Q: An aspartate sits in a loop just beyond a strand of our target, an ArnR1-like winged helix-turn-helix domain-containing protein from a Candidatus Bathyarchaeota archaeon. The binder is an antibody Fv.

Target: MVDGLAGKRRGRIEIMMDILDRASKGMNKTDIGYGANLNLNMVNGYLPLLMKRGLIVRVDGETGDIFRITQKGRKVLKNYREIEKIT

Starting design: VH: EVQLVESGPALVKPTQTLTLTCSFSGFSLSTTKAIVSWIRQPPGKALEWLALIDTEGDSDYITYSSSLKTRLTISKDTSKSQVVLTMTNMDPVDTATYYCARIELTTTTIRRIFDLWGRGTLVTVSS VL: QPVLTQPPSASGTPGQRVTISCSGSSSNIGSNYASWYQQVPGTAPKLLIYGNNKRPSGVPDRFSGSKSATSASLAISGLQSEDEADYYCAAPAGRYSDGAVFGGGTKLTVL

This is the structural model for those sequences.
């Protein structure tokens, strides 16, 4: 139950935090997928959820959307990392 | 109706520190976020972007012009619906009209354009 | 030294079409939407064109914008005396940049 070695699979929350971390300065969808080790289908599933929760915002870009962590998202990521340290 | 109003000294001596305040009216920074930039315009010259602050939350997201960043500090006071710029070591070449401007923001999208400007405040740097 | 290059002046007579050019680089206009601001003397700049070619509500359709490669262009058709103003192009400084770069401005005179 507290075993952090349950294979290579990340939980849903960990995936969301990895996306937030990659979006720190803004990043396109493809590079988020690469950096968070996600295929495009997973990125397309998580980004709308994160945007609905106000953790990521879209920055209008001519050659494709740019996704950037919000200040609420930064706070959530910071709190997640603090909890992770004590487990 | 949302408005931005710049305030600060009209005259500053060389080497002094300039402090400018951008005040929102018709809008509360304690309940609604904004992304605010400072932009200056020397007399008869082009607009120059200086700094940006995202006013959301307890932590600040801040960016400075790379050429001026050692002289600039931007901060917020959300209870007063204000954004504050300080610029150290003023010089006569810093004489300009200083504007604060809002970056267009919807619930889902930031457009990197300035959809609302203050009227500006002229700062003259002279002995 | 403005990062984007505009002619310092332009002129036309009422009813004519005037264009104002804006030359940038691959990092600013080449990678981002361009925008235009109108500044009537003694007033603050006002957003005129965004997204290369889109008008905010309240901007007449005689104002139009375009972009090609690293350059943007503002066109004003049916020129009117109230169009006499300074015009500035702008773009983000880079694709992921928070900063903006501006043109040197073009003073439009209506003869």
């Amino acid at each position: 139950m507290v075993d952090g070695l349950a294979g290579k699979r990340r939980g849903r929350i960990e995936i969301m935090m990895d996306i937030l971390d990659r979006a720190s300065k803004g990043m396109n969808k493809t590079d988020i997928g690469y950096g968070a080790n996600l295929n495009l289908n997973m990125v397309n599933g998580y980004l709308p959820l994160l945007m609905k929760r106000g953790l990521i915002v879209r920055v209008d870009g001519e050659t494709g959307d740019i996704f950037r962590i919000t200040q609420k998202g930064r706070k959530v990521l910071k709190n997640y990392r603090e909890i992770e340290k004590i487990t | 109706e949302v408005q931005l109003v710049e305030s600060g000294p009209a005259l500053v001596k060389p080497t002094q520190t300039l402090t400018l305040t951008c005040s929102f009216s018709g809008f509360s920074l304690s309940t609604t976020k904004a992304i605010v930039s400072w932009i200056r315009q020397p007399p008869g010259k082009a607009l120059e972007w200086l700094a940006l602050i995202d006013t959301e939350g307890d932590s600040d997201y801040i960016t400075y012009s790379s050429s001026l960043k050692t002289r600039l500090t931007i901060s917020k006071d959300t209870s007063k619906s204000q954004v504050v710029l300080t610029m150290t070591n003023m010089d006569p070449v810093d004489t300009a009209t200083y504007y604060c401007a809002r970056i267009e923001l919807t619930t889902t999208t930031i457009r990197r354009i300035f959809d609302l400007w203050g009227r500006g405040t002229l700062v003259t740097v002279s002995s | 030294q403005p990062v984007l290059t505009q002619p310092p002046s332009a002129s036309g007579t009422p009813g004519q079409r005037v264009t104002i050019s804006c030359s940038g680089s691959s990092s600013n206009i080449g990678s981002n939407y361009a925008s235009w601001y109108q500044q009537v003397p003694g007033t603050a700049p006002k957003l005129l064109i965004y997204g290369n070619n889109k008008r905010p509500s309240g901007v007449p359709d005689r104002f139009s914008g375009s972009k090609s490669a690293t350059s943007a262009s503002l066109a004003i058709s049916g020129l009117q005396s109230e169009d006499e103003a300074d015009y500035y192009c702008a773009a983000p400084a880079g694709r992921y940049s928070d900063g903006a770069v501006f043109g040197g401005g073009t003073k439009l005179t209506v003869l």

How should I read its mutants?

A: Structures and binding effects are model predictions, so experiments might disagree. Numbering is sequential along each chain. Binder residues carry HC (heavy) or LC (light); unmarked ones, like that aspartate, D60, are the target's. Each mutant is built on and compared with the incumbent, the best design so far.

Q: Take E to W at HC position 56 and I to V at HC 110. The glutamate hydrogen-bonds to the backbone of Q71 and K72; the isoleucine rests on V57 and V59, pairing backbones with R58 and D60. Would this hurt binding?

A: Yes, predicted binding is far weaker. No reliable pose emerges, so neither substitution can be singled out.

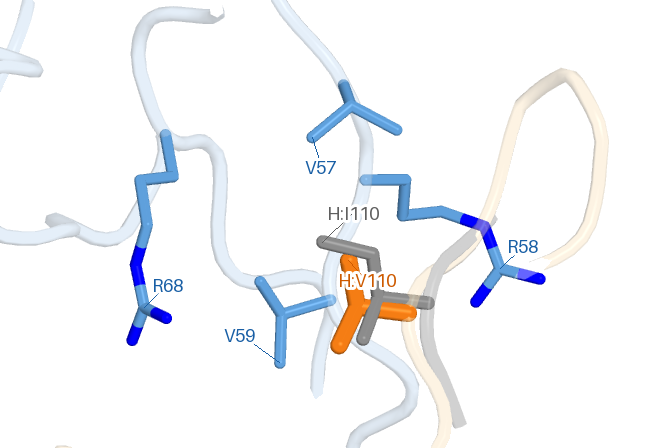
I to V at HC 110 near V57 and V59, with the old side chain gray, the new orange and target residues blue. In every panel, a dashed line is a polar contact in that particular model; the text follows the consensus of the predictions, so the two can differ.

Q: Should I expect a boost from E to S at HC 56 with T to M at HC 108, whose backbone bonds to R58?

A: No, expect a decline. Methionine keeps that bond and reaches M51, but serine, perhaps too short, makes no lasting contact.

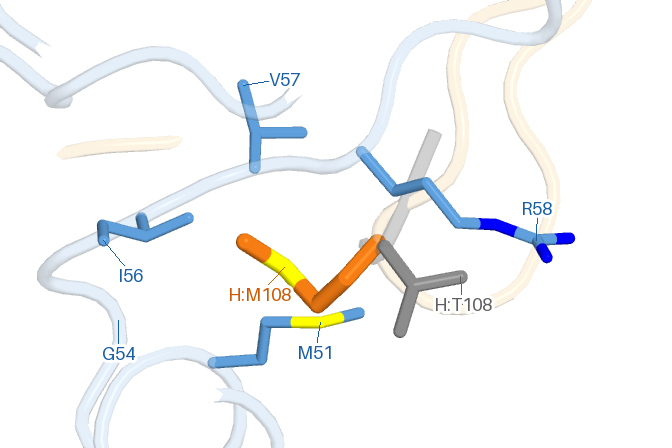
T to M at HC 108, near M51 and R58.

Q: Is E to F at HC 56 bad news alongside R to S at HC 111, which salt-bridges D60?

A: Yes, very bad in the prediction, with the pose left uncertain. Removing charged anchors at separate sites may be too much.

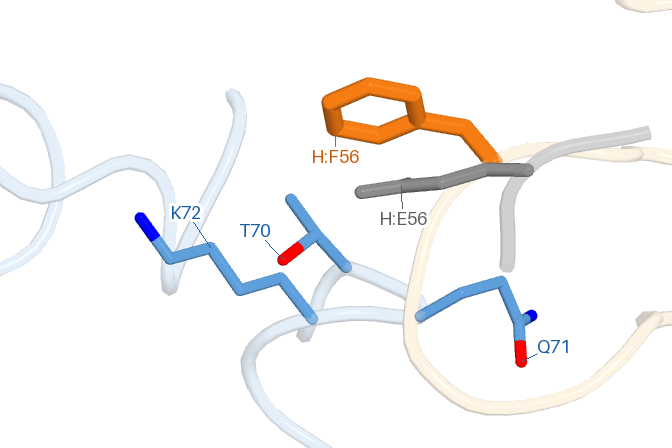
E to F at HC 56, overlaid on the incumbent's pose near Q71 and K72.

Q: Would E to I at HC 56 hurt, with R to N at HC 112, which lies against V59?

A: Yes, modelled binding drops sharply, without a dependable pose. Asparagine lacks arginine's long aliphatic stem, which might matter beside a valine.

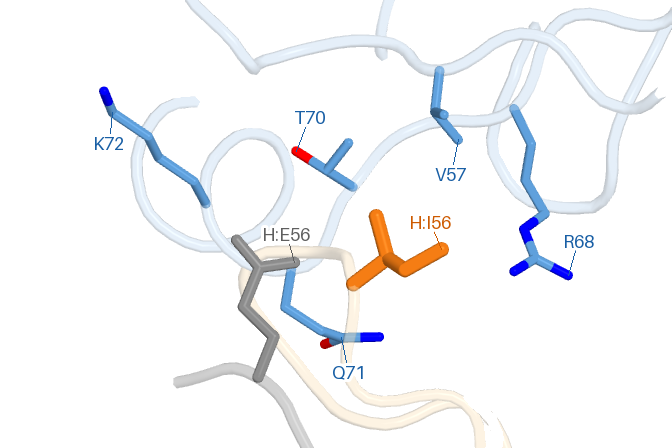
E to I at HC 56, overlaid on the incumbent's pose near T70 and Q71.

Q: Should E to F at HC 56 help when paired with Y to S at LC 33, whose ring covers D60, G61 and E62?

A: No, expect a steep decline. The pose is unresolved, and the phenylalanine, the missing tyrosine ring or both could be responsible.

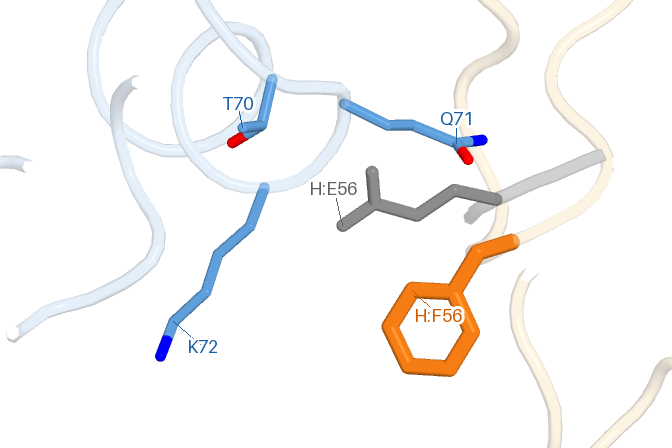
E to F at HC 56, near T70, Q71 and K72.

Q: Is it bad news to combine T to W at HC 108, by R58, with Y to K at LC 33, on the D60 loop?

A: Yes, predicted binding weakens. Tryptophan adds packing on M51 and K52, and lysine pairs with D60, but HC R111 loses D60 and HC E56 its Q71 bond. The lysine may merely displace an existing partner.

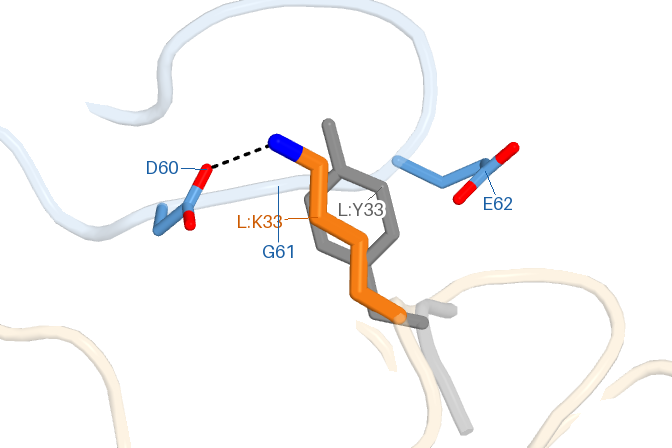
Y to K at LC 33, near D60, G61 and E62.

Q: Would R to G at HC 111, D60's partner, hurt alongside N to H at LC 32, which grazes E62?

A: Yes, severely, the prediction says, and no pose is trustworthy. Glycine removes a charge and may loosen CDR-H3, though histidine could contribute.

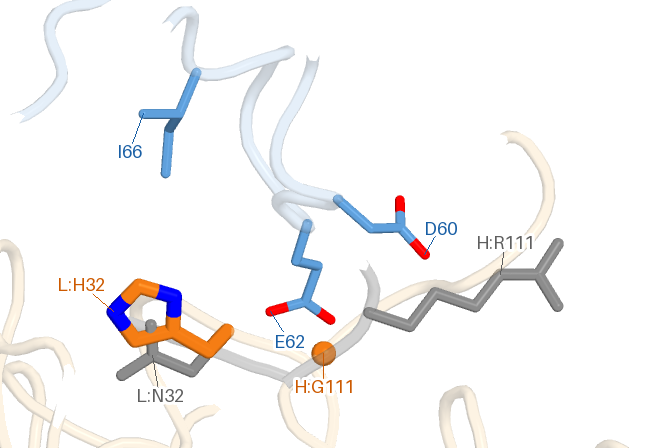
R to G at HC 111 and N to H at LC 32, overlaid on the incumbent's pose near D60 and E62.

Q: Should I expect gains from I to T at HC 35, which has no stable target contact, and S to E at HC 59, which brushes Q71?

A: No, expect weaker binding. Glutamate salt-bridges K78 and its backbone bonds to Q71, while HC E56 loses its Q71 bond. Threonine stays uninvolved. These contacts don't clearly explain the decline.

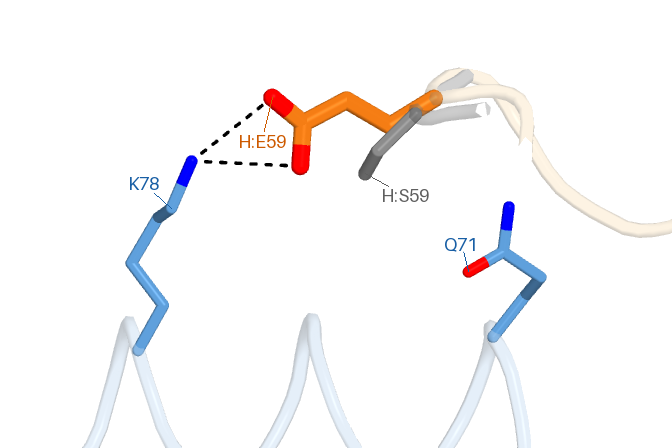
S to E at HC 59, near Q71 and K78.

Q: Are S to N at LC 31, just touching E62, and D to S at LC 98, salt-bridged to R68, bad news?

A: Yes, computed binding falls. Asparagine only skims E62 and T63, and serine hardly reaches R68, probably giving up the bridge for nothing.

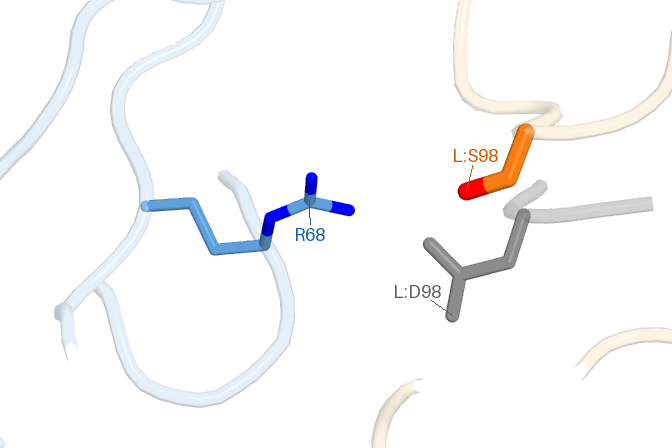
D to S at LC 98, near R68.

Q: Would Y to L at LC 33, over the D60 loop, hurt with D to N at LC 98, opposite R68?

A: No, predicted binding holds about steady, so the incumbent stays. Leucine only brushes D60, but asparagine hydrogen-bonds to R68, and HC R112 takes over the D60 bridge from HC R111. Those replacements may offset the losses.

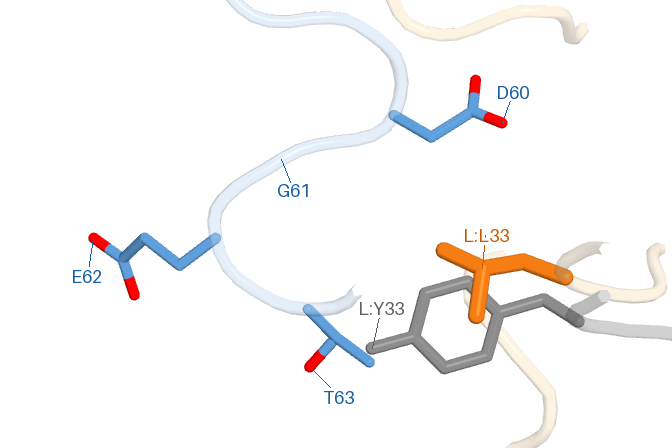
Y to L at LC 33, near D60, G61 and E62.

Q: Should I expect a boost from S to T at HC 59, at Q71's edge, and R to F at HC 112, against V59?

A: No, expect a large decline and no settled pose. A rigid ring may fit poorly where arginine bends, but the threonine isn't excluded.

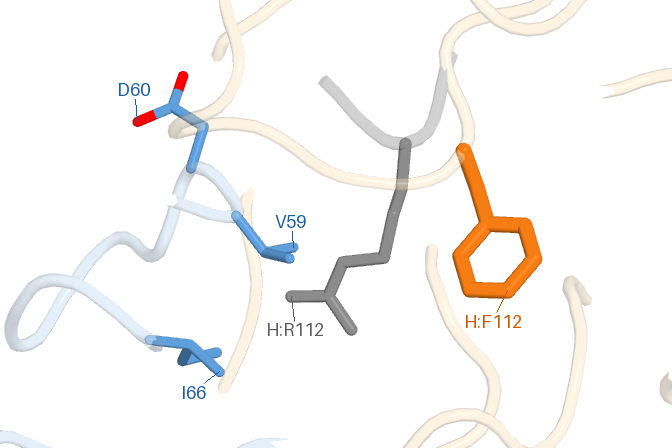
R to F at HC 112, overlaid on the incumbent's pose near V59 and D60.

Q: HC Y61 leans on R68, Q71 and R74, and LC D98 bridges R68. Are Y to D at HC 61 and D to L at LC 98 bad news?

A: No, good news: predicted binding improves, and this becomes the incumbent. The new aspartate bridges R68 and touches Q71, while leucine packs against R68, plausibly satisfying both its charge and its stem. The D60 bridge passes from HC R111 to HC R112, and HC E56 loses its Q71 bond.

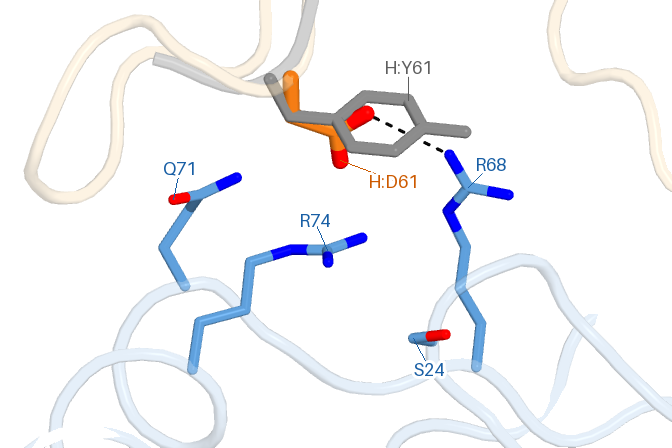
Y to D at HC 61, near R68, Q71 and R74.

Q: Would K to H at HC 33, with no regular target contact, and E to L at HC 56, now just resting on Q71, hurt?

A: No, modelled binding improves, and both carry forward. Histidine lies against T70 and Q71, bonding to Q71's backbone; leucine nestles against I69, T70 and R74. HC D54 gains a bridge to R68, and HC D58 to K78. The pair seems to seat the binder better here, though leucine's success where isoleucine lost could reflect shape or the different accompanying substitutions.

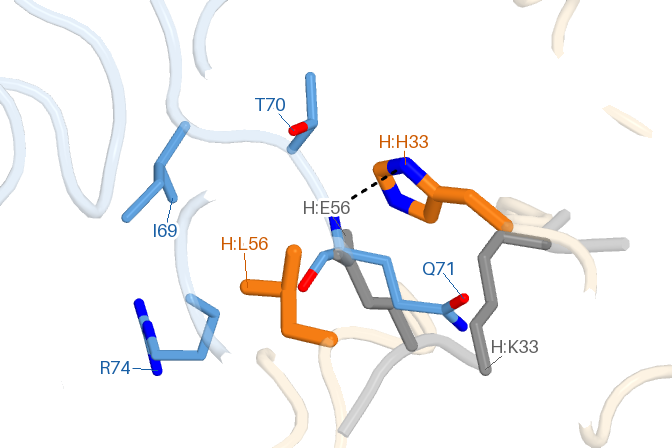
K to H at HC 33 and E to L at HC 56, with the old binder overlaid on the new pose near T70, Q71 and R74.

Q: Should Y to R at LC 33, on the D60 loop, boost binding with L to A at LC 98, against R68?

A: No, expect a heavy loss. Arginine bridges E62 and bonds to G61's backbone, but alanine leaves R68, and HC H33 loses T70 and its Q71 bond. Losing leucine's support may shift the binder.

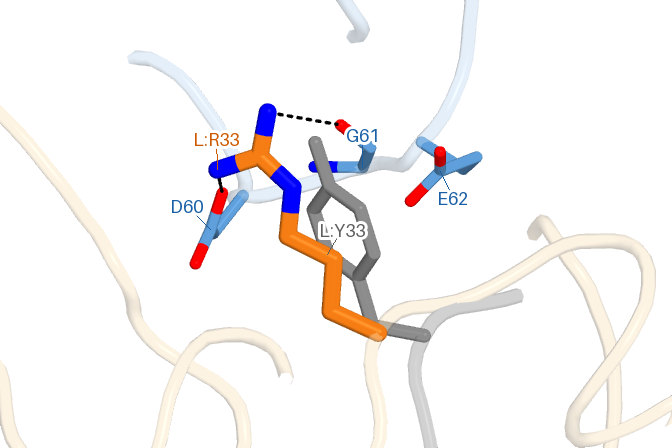
Y to R at LC 33, near D60, G61 and E62.

Q: Is L to V at HC 105, grazing V57, bad news with T to D at HC 108, backbone-bonded to R58?

A: Yes, predicted binding is much worse. Valine loses touch, aspartate forfeits the R58 bond, and HC H33 leaves T70 and Q71. Disturbed strand pairing may spread across the interface.

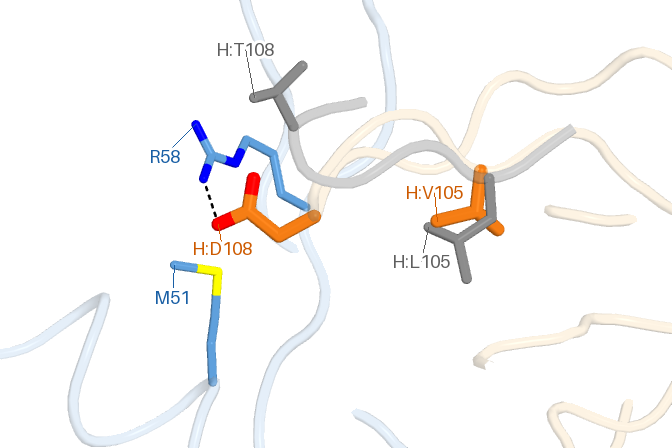
L to V at HC 105 and T to D at HC 108, with the old binder overlaid on the new pose near M51 and R58.

Q: Would I to L at HC 110, on V57 and V59, hurt with R to Y at LC 95, which bonds to T63's backbone?

A: No, predicted binding improves, giving a new incumbent. Leucine keeps V59 and the backbone pairing, HC L105 takes up V57, tyrosine settles on I66, and LC Y96 bonds to N28. Fuller hydrophobic coverage probably helps, though the credit can't be divided.

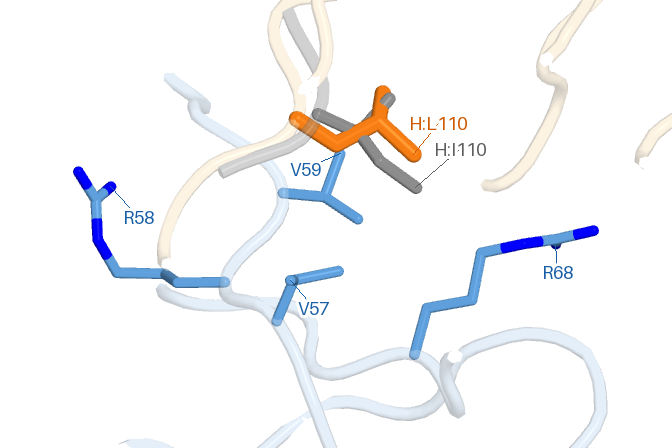
I to L at HC 110, near V57, R58 and V59.

Q: Should I expect a boost from L to I at HC 29, brushing Q71, and R to F at HC 111, again bridging D60?

A: No, expect a sharp decline with no convincing pose. Phenylalanine cannot balance D60's charge, a plausible but unisolated cause.

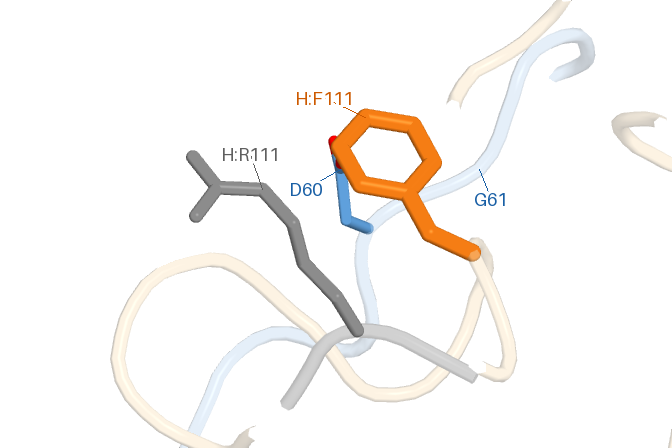
R to F at HC 111, overlaid on the incumbent's pose near D60 and G61.

Q: Which design comes out best?

A: The one with H33, L56, D61 and L110 in HC, and Y95 and L98 in LC. Its predicted binding is far better than the start's, with a confidently modelled interface.

Final design: VH: EVQLVESGPALVKPTQTLTLTCSFSGFSLSTTHAIVSWIRQPPGKALEWLALIDTLGDSDDITYSSSLKTRLTISKDTSKSQVVLTMTNMDPVDTATYYCARIELTTTTLRRIFDLWGRGTLVTVSS VL: QPVLTQPPSASGTPGQRVTISCSGSSSNIGSNYASWYQQVPGTAPKLLIYGNNKRPSGVPDRFSGSKSATSASLAISGLQSEDEADYYCAAPAGYYSLGAVFGGGTKLTVL

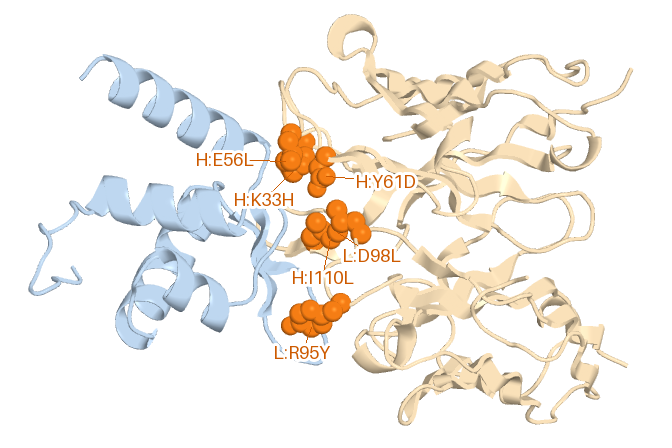
The final complex, target pale blue and binder pale orange, with side chains changed from the start as orange spheres.

Q: What does this target want from a binder?

A: The predictions favor backbone pairing with R58 and D60 through HC 108 and 110, with leucines at HC 105 and 110 covering V57 and V59. They favor positive charge at the acidic loop: HC R111 on D60, and LC K67 on E62. R68 suits aspartates at HC 54 and 61 plus leucine at LC 98. Around T70, Q71 and R74, histidine at HC 33 and leucine at HC 56 fit, with HC D58 meeting K78. LC tyrosines 33, 95 and 96 cover the acidic loop, I66 and M27.

Since substitutions came in pairs, the warnings are tentative: avoid replacing the arginines at HC 111 and 112, aromatics at HC 56, tiny side chains at LC 98, and adding salt bridges at the expense of existing contacts.